The target was the hydrogenase maturation factor HypA from Chroococcales.

Target sequence: MHEISLMEETLTIILETAQKENAVKIHRLNMRIGAVSGVVPEALQFAFDVTTQGTIAADAQLNIELVPTLCHCTECNRKFAPIDIIYQCECGSLNNKIIQGKEIEIVSLEIS

Starting minibinder sequence: VEVEEVDEEVEVPEGRRALALRLRWDERGRLRPRAPYIKRPGGRYRRSRRLLDFLRREIRRRARLQ

Structure prediction before any mutation:
């Protein structure tokens, strides 16, 4: 459900952009999706396959770059990648901020 | 837009163009543009004021529908 709505919104933007640029076909859509964004890449791919039918993007490839989670420890200023769901720095602190991994980004289109 | 900047490692196939939209949803669900550009085969990319203005208008229109 969330991925379908996200893709519908994305498709509206990319189709209008392609039309403005006088494109006859969209060949590729590149997106960046953070590991803790709440967006499931496989569900996003399914949404893409369904929502593009009947459009100039019907034969386009969706490329998803998964962005790993990175945290910044506010105690010792180290950056660390959490292990599974454990958001603990090597120094033992639980005080951190997620600085990467929440991205939902429409990066680029390839058109003709 | 006449400003030239090269940050592209991906080649664009003949007969195609790459539109770098660079749109990101923030944590509040708002869409934010960041200096979009167009790249053609064998050429350098160019920032596009026309594309930026278009994306800003579309983002504002979307916000009003929410």
């Amino acid at each position: 459900m969330h991925e379908i709505s996200l893709m519908e919104e994305t498709l509206t933007i990319i189709l209008e952009t392609a039309q403005k640029e006088n494109a006859v076909k969209i060949h590729r859509l590149n997106m960046r999706i953070g590991a803790v964004s709440g967006v499931v890449p496989e569900a996003l791919q399914f949404a893409f396959d369904v929502t593009t039918q009947g459009t100039i993007a019907a034969d386009a490839q969706l490329n998803i770059e998964l962005v790993p989670t990175l945290c910044h420890c506010t105690e010792c200023n180290r950056k660390f990648a959490p292990i599974d769901i454990i958001y603990q720095c090597e120094c033992g602190s639980l005080n951190n901020k997620i600085i990467q991994g929440k991205e939902i980004e429409i990066v680029s289109l390839e058109i003709s | 837009v006449e400003v030239e900047e090269v940050d592209e490692e991906v080649e664009v196939p003949e007969g195609r163009r790459a539109l770098a939209l660079r749109l990101r949803w923030d944590e509040r669900g708002r869409l934010r543009p960041r200096a979009p550009y167009i790249k053609r085969p064998g050429g350098r990319y160019r920032r596009s004021r026309r594309l930026l203005d278009f994306l800003r208008r579309e983002i504002r229109r979307r916000a009003r529908l929410q």

Every structure described here, and every gain, loss or lack of change, was computed rather than measured.

## Step 1: Arg50Trp

With the replacement Arg50Trp in its helix, the design was expected to bind about as well as before. Arginine had formed a salt bridge with target Glu21. Tryptophan hydrogen-bonded to that glutamate and rested against it and target Lys20, apparently an even exchange. The starting design remained the baseline.

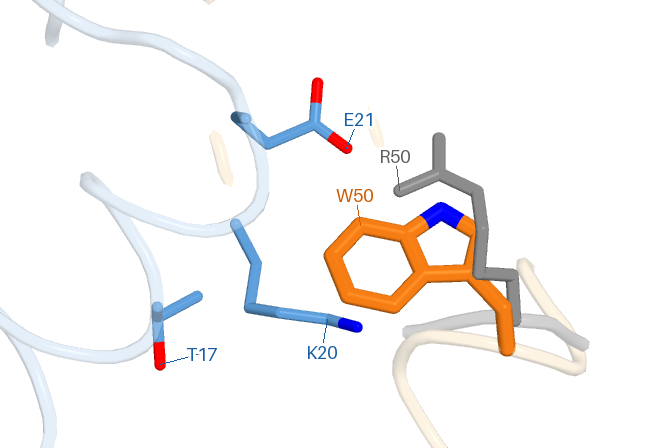
Arg50Trp, with the old side chain in gray, the new in orange, and target Thr17, Lys20 and Glu21 in blue. Throughout, dashed lines are the polar contacts of just the one model drawn; the text counts only contacts that most of the models share.

## Step 2: Arg50Asn

Arg50Asn also left the expected binding strength essentially unchanged. The short, neutral asparagine gave up the salt bridge to target Glu21 and only grazed target Lys20, suggesting that the bridge contributed little here. The replacement was not kept.

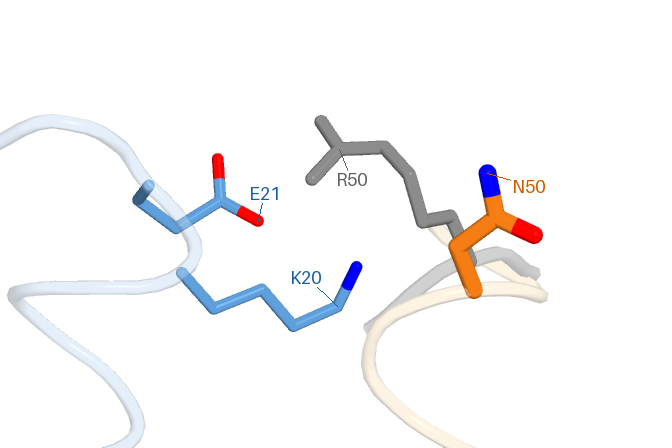
Arg50Asn beside target Lys20 and Glu21.

## Step 3: Pro13Ala, Ile38Val, Phe54Gln

Together, Pro13Ala, Ile38Val and Phe54Gln were expected to make a weaker binder. Alanine lost the loop proline's contact with target Glu110, while binder position 38 remained peripheral. In the helix, phenylalanine had covered target Glu16, Thr17 and Lys20, whereas glutamine scarcely reached the lysine. Either loss of packing might have mattered, and the baseline stood.

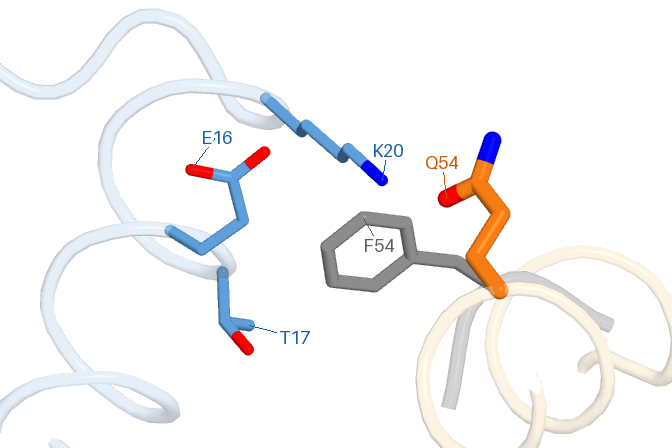
Phe54Gln with target Glu16, Thr17 and Lys20.

## Step 4: Arg17Tyr

A weaker binder was expected from Arg17Tyr, in the first strand. Tyrosine preserved the backbone hydrogen bond and packing with target Ile111 but lost arginine's salt bridge and hydrogen bond to target Glu21. Binder Arg16 also stopped packing against target Glu110. These losses, with nothing gained in return, probably explained the decline, and the replacement was dropped.

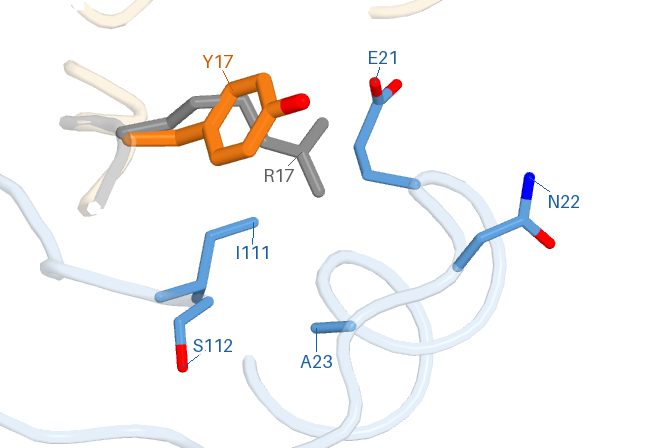
Arg17Tyr near target Glu21, Ile111 and Ser112.

## Step 5: Ala20Asn, Arg24Asp, Arg62Tyr

The variant carrying Ala20Asn, Arg24Asp and Arg62Tyr was expected to bind more weakly and was set aside. It could not be placed reliably on the target. In the baseline, binder Ala20 had made little contact, while Arg24 and Arg62 had paired with target Glu105 and Glu9, respectively. Aspartate may have turned attraction into repulsion, but its effect was not isolated.

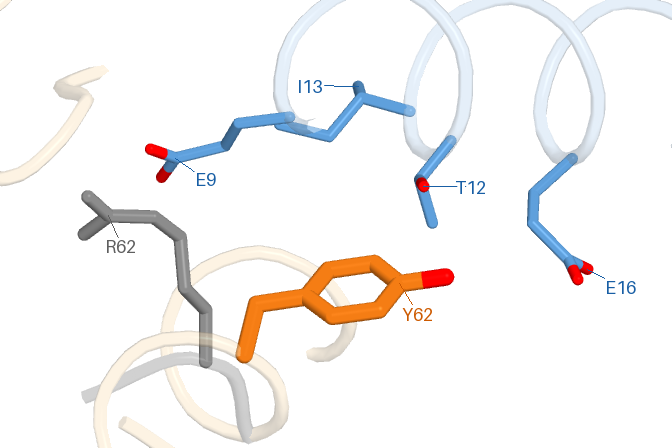
Arg62Tyr with target Glu9, Thr12, Ile13 and Glu16.

## Step 6: Arg17Ala, Leu19Phe, Arg57Glu

Combining Arg17Ala, Leu19Phe and Arg57Glu was expected to give a far weaker binder. No dependable bound structure emerged. Alanine could not supply the salt bridge to target Glu21, and phenylalanine may have crowded leucine's site against target Leu109 and Ile111. The effect of the charge reversal near target Lys20 was unknown. None of the replacements was kept.

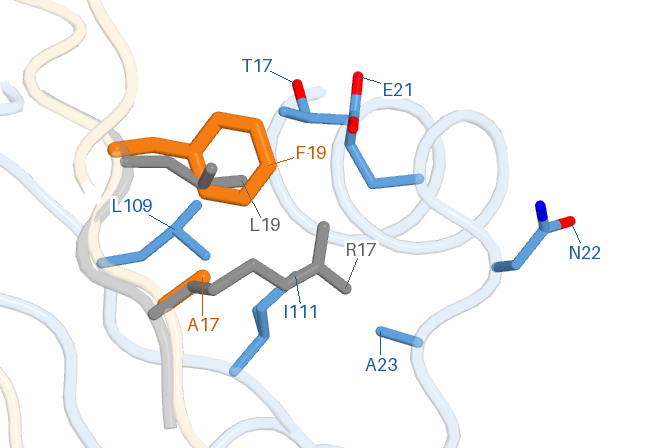
Leu19Phe and Arg17Ala near target Glu21, Leu109 and Ile111.

## Step 7: Arg57Lys

The helix replacement Arg57Lys was expected to yield a binder of similar strength. Arginine had sat near the like charge of target Lys20, whereas lysine made no lasting target contact. Any relief of repulsion seemed unimportant, and the baseline was retained.

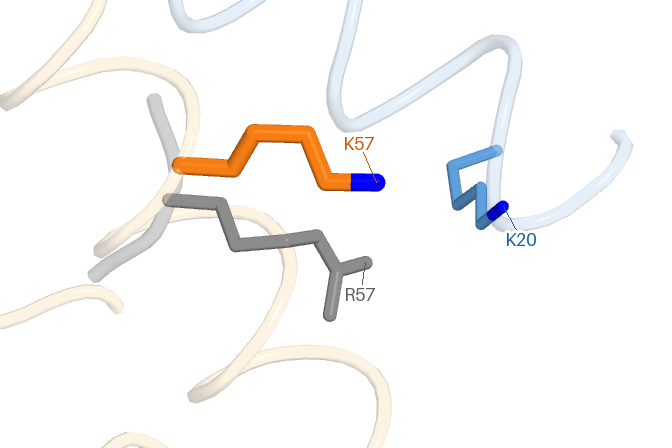
Arg57Lys and target Lys20.

## Step 8: Arg16His, Arg17Ile, Leu23Ile

With Arg16His, Arg17Ile and Leu23Ile, the design was expected to be a stronger binder, and it became the baseline. In the binder's loop, His16 kept the contacts with target His27, traded a salt bridge to target Glu110 for a hydrogen bond, and added packing against target Ser112. Binder Ile17 still held target Ile111 but released Glu21, so that salt bridge was evidently dispensable in this combination.

Binder Ile23 retained only its backbone bond to target Ile106, against which binder Leu21 now packed in place of target Leu109. Binder Trp25 gained a hydrogen bond to target Glu9, and binder Leu31 met target Ile13. Isoleucine favors strand conformations and may have steadied the pairing, although no single replacement could be credited.

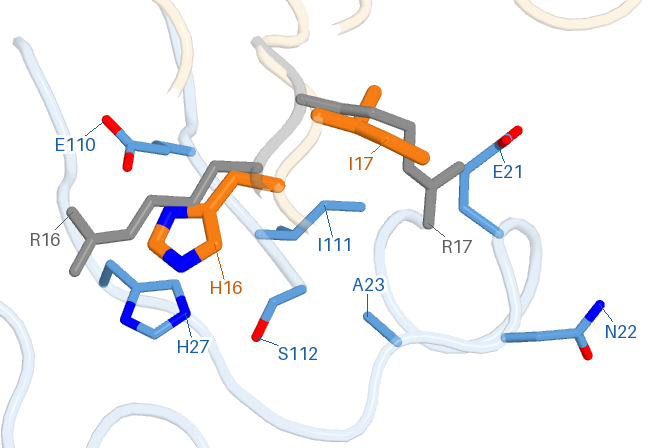
Arg16His and Arg17Ile with target Glu21, His27, Glu110, Ile111 and Ser112.

## Step 9: Pro13Trp, His16Ile, Leu19Tyr

A much weaker binder was expected from Pro13Trp, His16Ile and Leu19Tyr, so they were discarded. The bound arrangement was uncertain. Binder Pro13 had been marginal, but isoleucine could not reproduce histidine's hydrogen bonds to target His27 and Glu110. Tyrosine may also have been too bulky beside target Leu109 and Ile111.

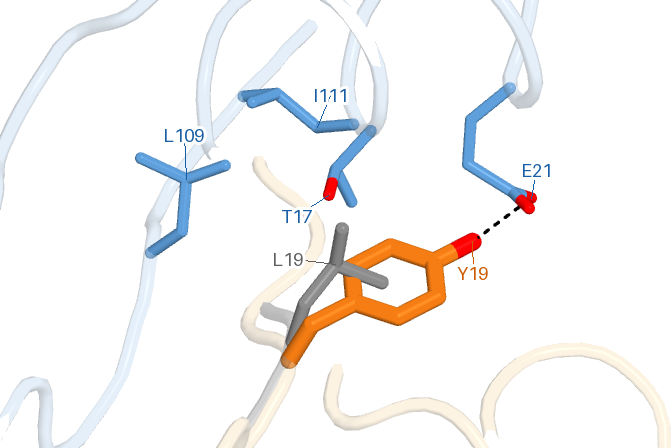
Leu19Tyr among target Thr17, Glu21, Leu109 and Ile111.

## Step 10: Leu19Met, Arg22Asp, Trp25Phe

The strand replacements Leu19Met, Arg22Asp and Trp25Phe were expected to weaken binding greatly. No convincing complex was obtained. Binder Trp25 had nestled against target Leu6, Ile104 and Ile106 while hydrogen-bonding to Glu9. Phenylalanine, smaller and lacking a side-chain donor, may have filled that role poorly, though the other replacements could also have been responsible. The baseline stayed.

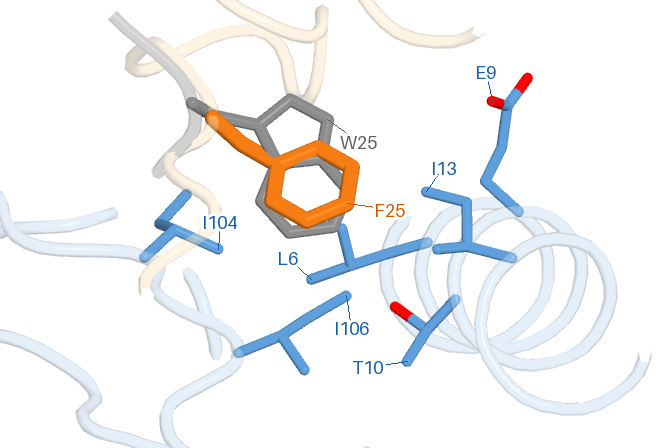
Trp25Phe with target Leu6, Glu9, Ile104 and Ile106.

## Step 11: Val1Glu, Leu19Pro, Phe54Tyr

After Val1Glu, Leu19Pro and Phe54Tyr, the design was expected to be a far weaker binder and was not pursued. Its placement was unresolved. Proline was the likeliest cause, since it lacks an amide hydrogen and distorts strands, and binder Leu19 had paired with the backbone of target Leu109. The changes at the terminus and in the helix were not tested separately.

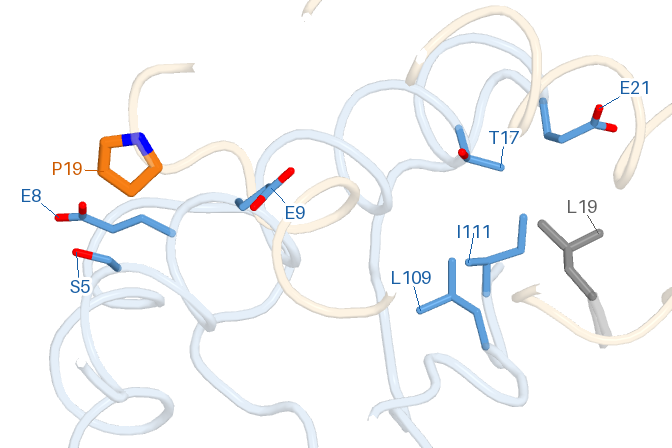
Leu19Pro, overlaid on the earlier design's pose, with target Leu109 and Ile111.

## Step 12: Arg62Leu

On its own, Arg62Leu was expected to produce a much weaker binder. Arginine, near the end of the binder's helix, had lain against target Thr12, and the variant had no trustworthy bound position. That modest contact did not explain so large a decline. The baseline kept its arginine.

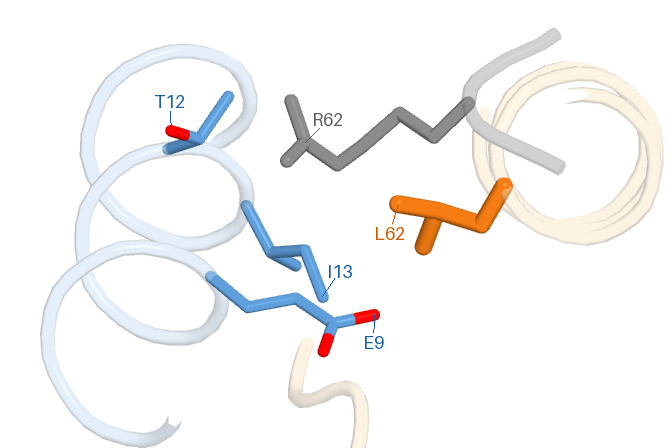
Arg62Leu, overlaid on the earlier design's pose, with target Glu9, Thr12 and Ile13.

## Step 13: Val1Ile, Leu21Ile, Arg61Tyr

Far weaker binding was expected with Val1Ile, Leu21Ile and Arg61Tyr, which were not adopted. Binder positions 1 and 61 made no persistent contact before or after. Binder Ile21 kept leucine's contacts and added target Leu109. Elsewhere, binder Arg22 gained a salt bridge to target Glu105, while Arg50 lost its bridge to target Glu21. These mixed changes left the outcome unexplained.

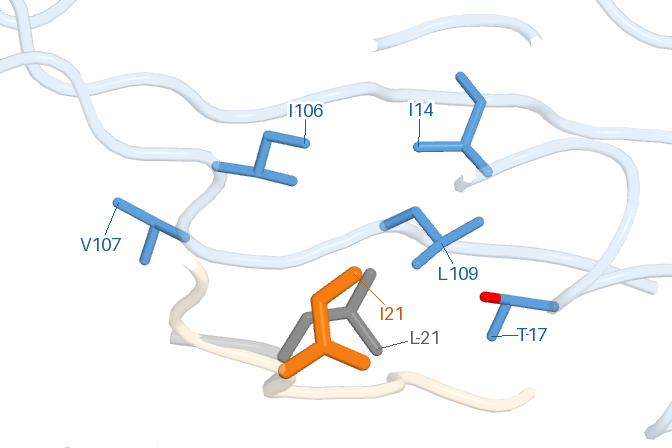
Leu21Ile beside target Ile106, Val107 and Leu109.

## Step 14: Leu31Gly, Leu51Tyr, Leu55Glu

Leu31Gly, Leu51Tyr and Leu55Glu were expected to leave a far weaker binder. The complex could not be modelled with confidence. Glycine removed the third-strand side chain that had contacted target Ile13. The helical leucines had only brushed the target but may have supported the binder's own fold. The baseline was unchanged.

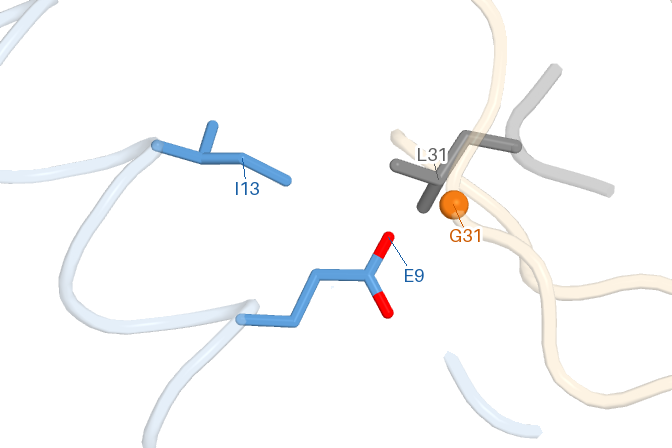
Leu31Gly near target Glu9 and Ile13.

## Step 15: Arg22Phe, Glu58Ile

A stronger binder was expected from Arg22Phe with Glu58Ile, and both entered the baseline. Phenylalanine preserved the backbone bonds to target Ile106 and Val107 and added packing against the valine. In the helix, glutamate had faced the like charge of target Glu16, against which isoleucine now rested. Added nonpolar contact and reduced repulsion may both have helped.

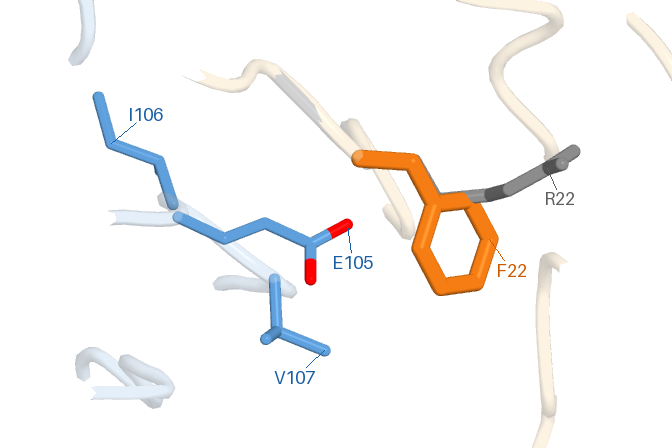
Arg22Phe with target Glu105, Ile106 and Val107.

## Step 16: Arg62Leu

Repeated on the new baseline, Arg62Leu was expected to give a stronger binder and was carried forward. Leucine kept arginine's contact with target Thr12 and reached target Ile13, as binder Ile58 now did too. Binder Arg34 also gained a salt bridge to target Glu105.

The contrast with step 12 showed how much a replacement can depend on its surroundings. Binder Ile58, about one helical turn away, may have provided a hydrophobic neighbor that the earlier glutamate could not.

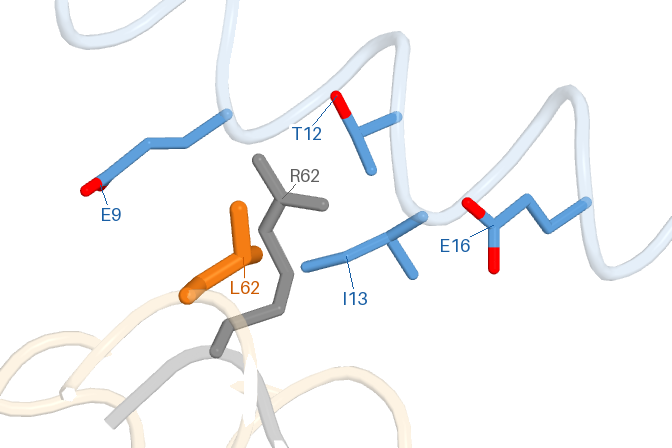
Arg62Leu with target Glu9, Thr12, Ile13 and Glu16.

## Step 17: Val10Leu, Pro13Ala

The loop replacements Val10Leu and Pro13Ala were expected to make the binder weaker and were left out. Neither position engaged the target appreciably before or after. Binder Arg34 lost its salt bridge to target Glu105, but other contacts appeared, so the interface offered no clear explanation. Removing proline may have loosened the loop.

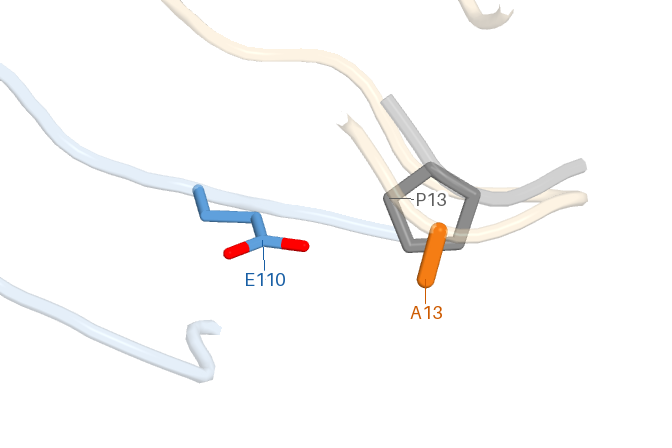
Pro13Ala near target Glu110.

## Step 18: Leu21Val, Phe22Val, Ile58Asn

With Leu21Val, Phe22Val and Ile58Asn, a much weaker binder was expected, and the baseline was kept. No reliable binding mode was found. The smaller valines may have weakened packing against target Leu109 and Val107, while polar asparagine was probably a poor partner for target Ile13.

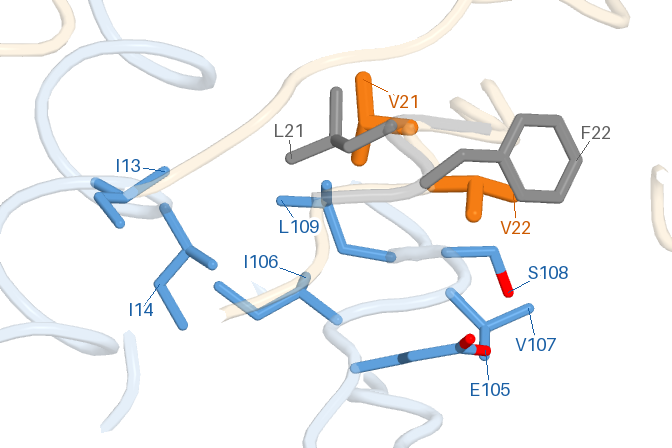
Leu21Val and Phe22Val with target Ile106, Val107 and Leu109.

## The resulting design

The best design came from step 16 and was expected to be a far stronger binder than the start, with a confidently modelled interface. It carried Arg16His, Arg17Ile, Arg22Phe, Leu23Ile, Glu58Ile and Arg62Leu.

Final sequence: VEVEEVDEEVEVPEGHIALALFIRWDERGRLRPRAPYIKRPGGRYRRSRRLLDFLRRIIRRLARLQ

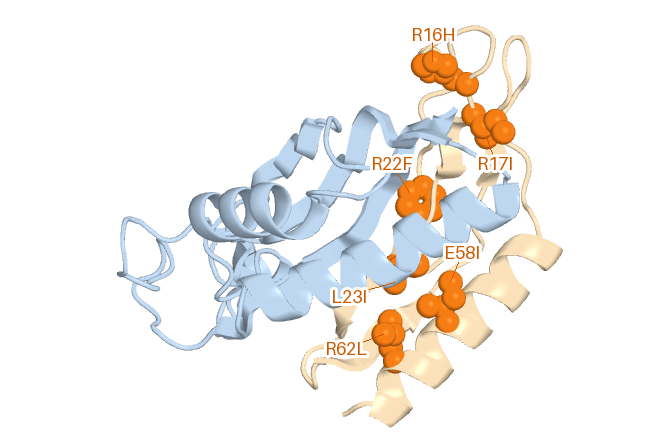
The final complex, with the target in pale blue, the binder in pale orange, and side chains that differ from the start as orange spheres.

The predictions favored a binder whose residues 17 to 25 paired, backbone to backbone, with the target strand from Ile104 to Ile111. The preferred binder side chains were aliphatic at 17, 19, 21 and 23 and aromatic at 22, with tryptophan at 25 for both packing and hydrogen bonding. Polar contacts flanked this stretch, joining binder His16 to target Glu110, binder Glu27 to target Lys102, and binder Arg34 to target Glu105.

Against the target helix from Thr12 to Lys20, the predictions favored nonpolar side chains at binder positions 31, 54, 58 and 62, although Leu62 helped only once Phe22 and Ile58 were present. Binder positions 50 and 57 tolerated the single replacements tried. Tyrosine at 17 was disfavored, as were combinations that put proline or an aromatic ring at 19, removed Pro13, introduced aspartate at 22 or 24, or made the main packing residues smaller or polar.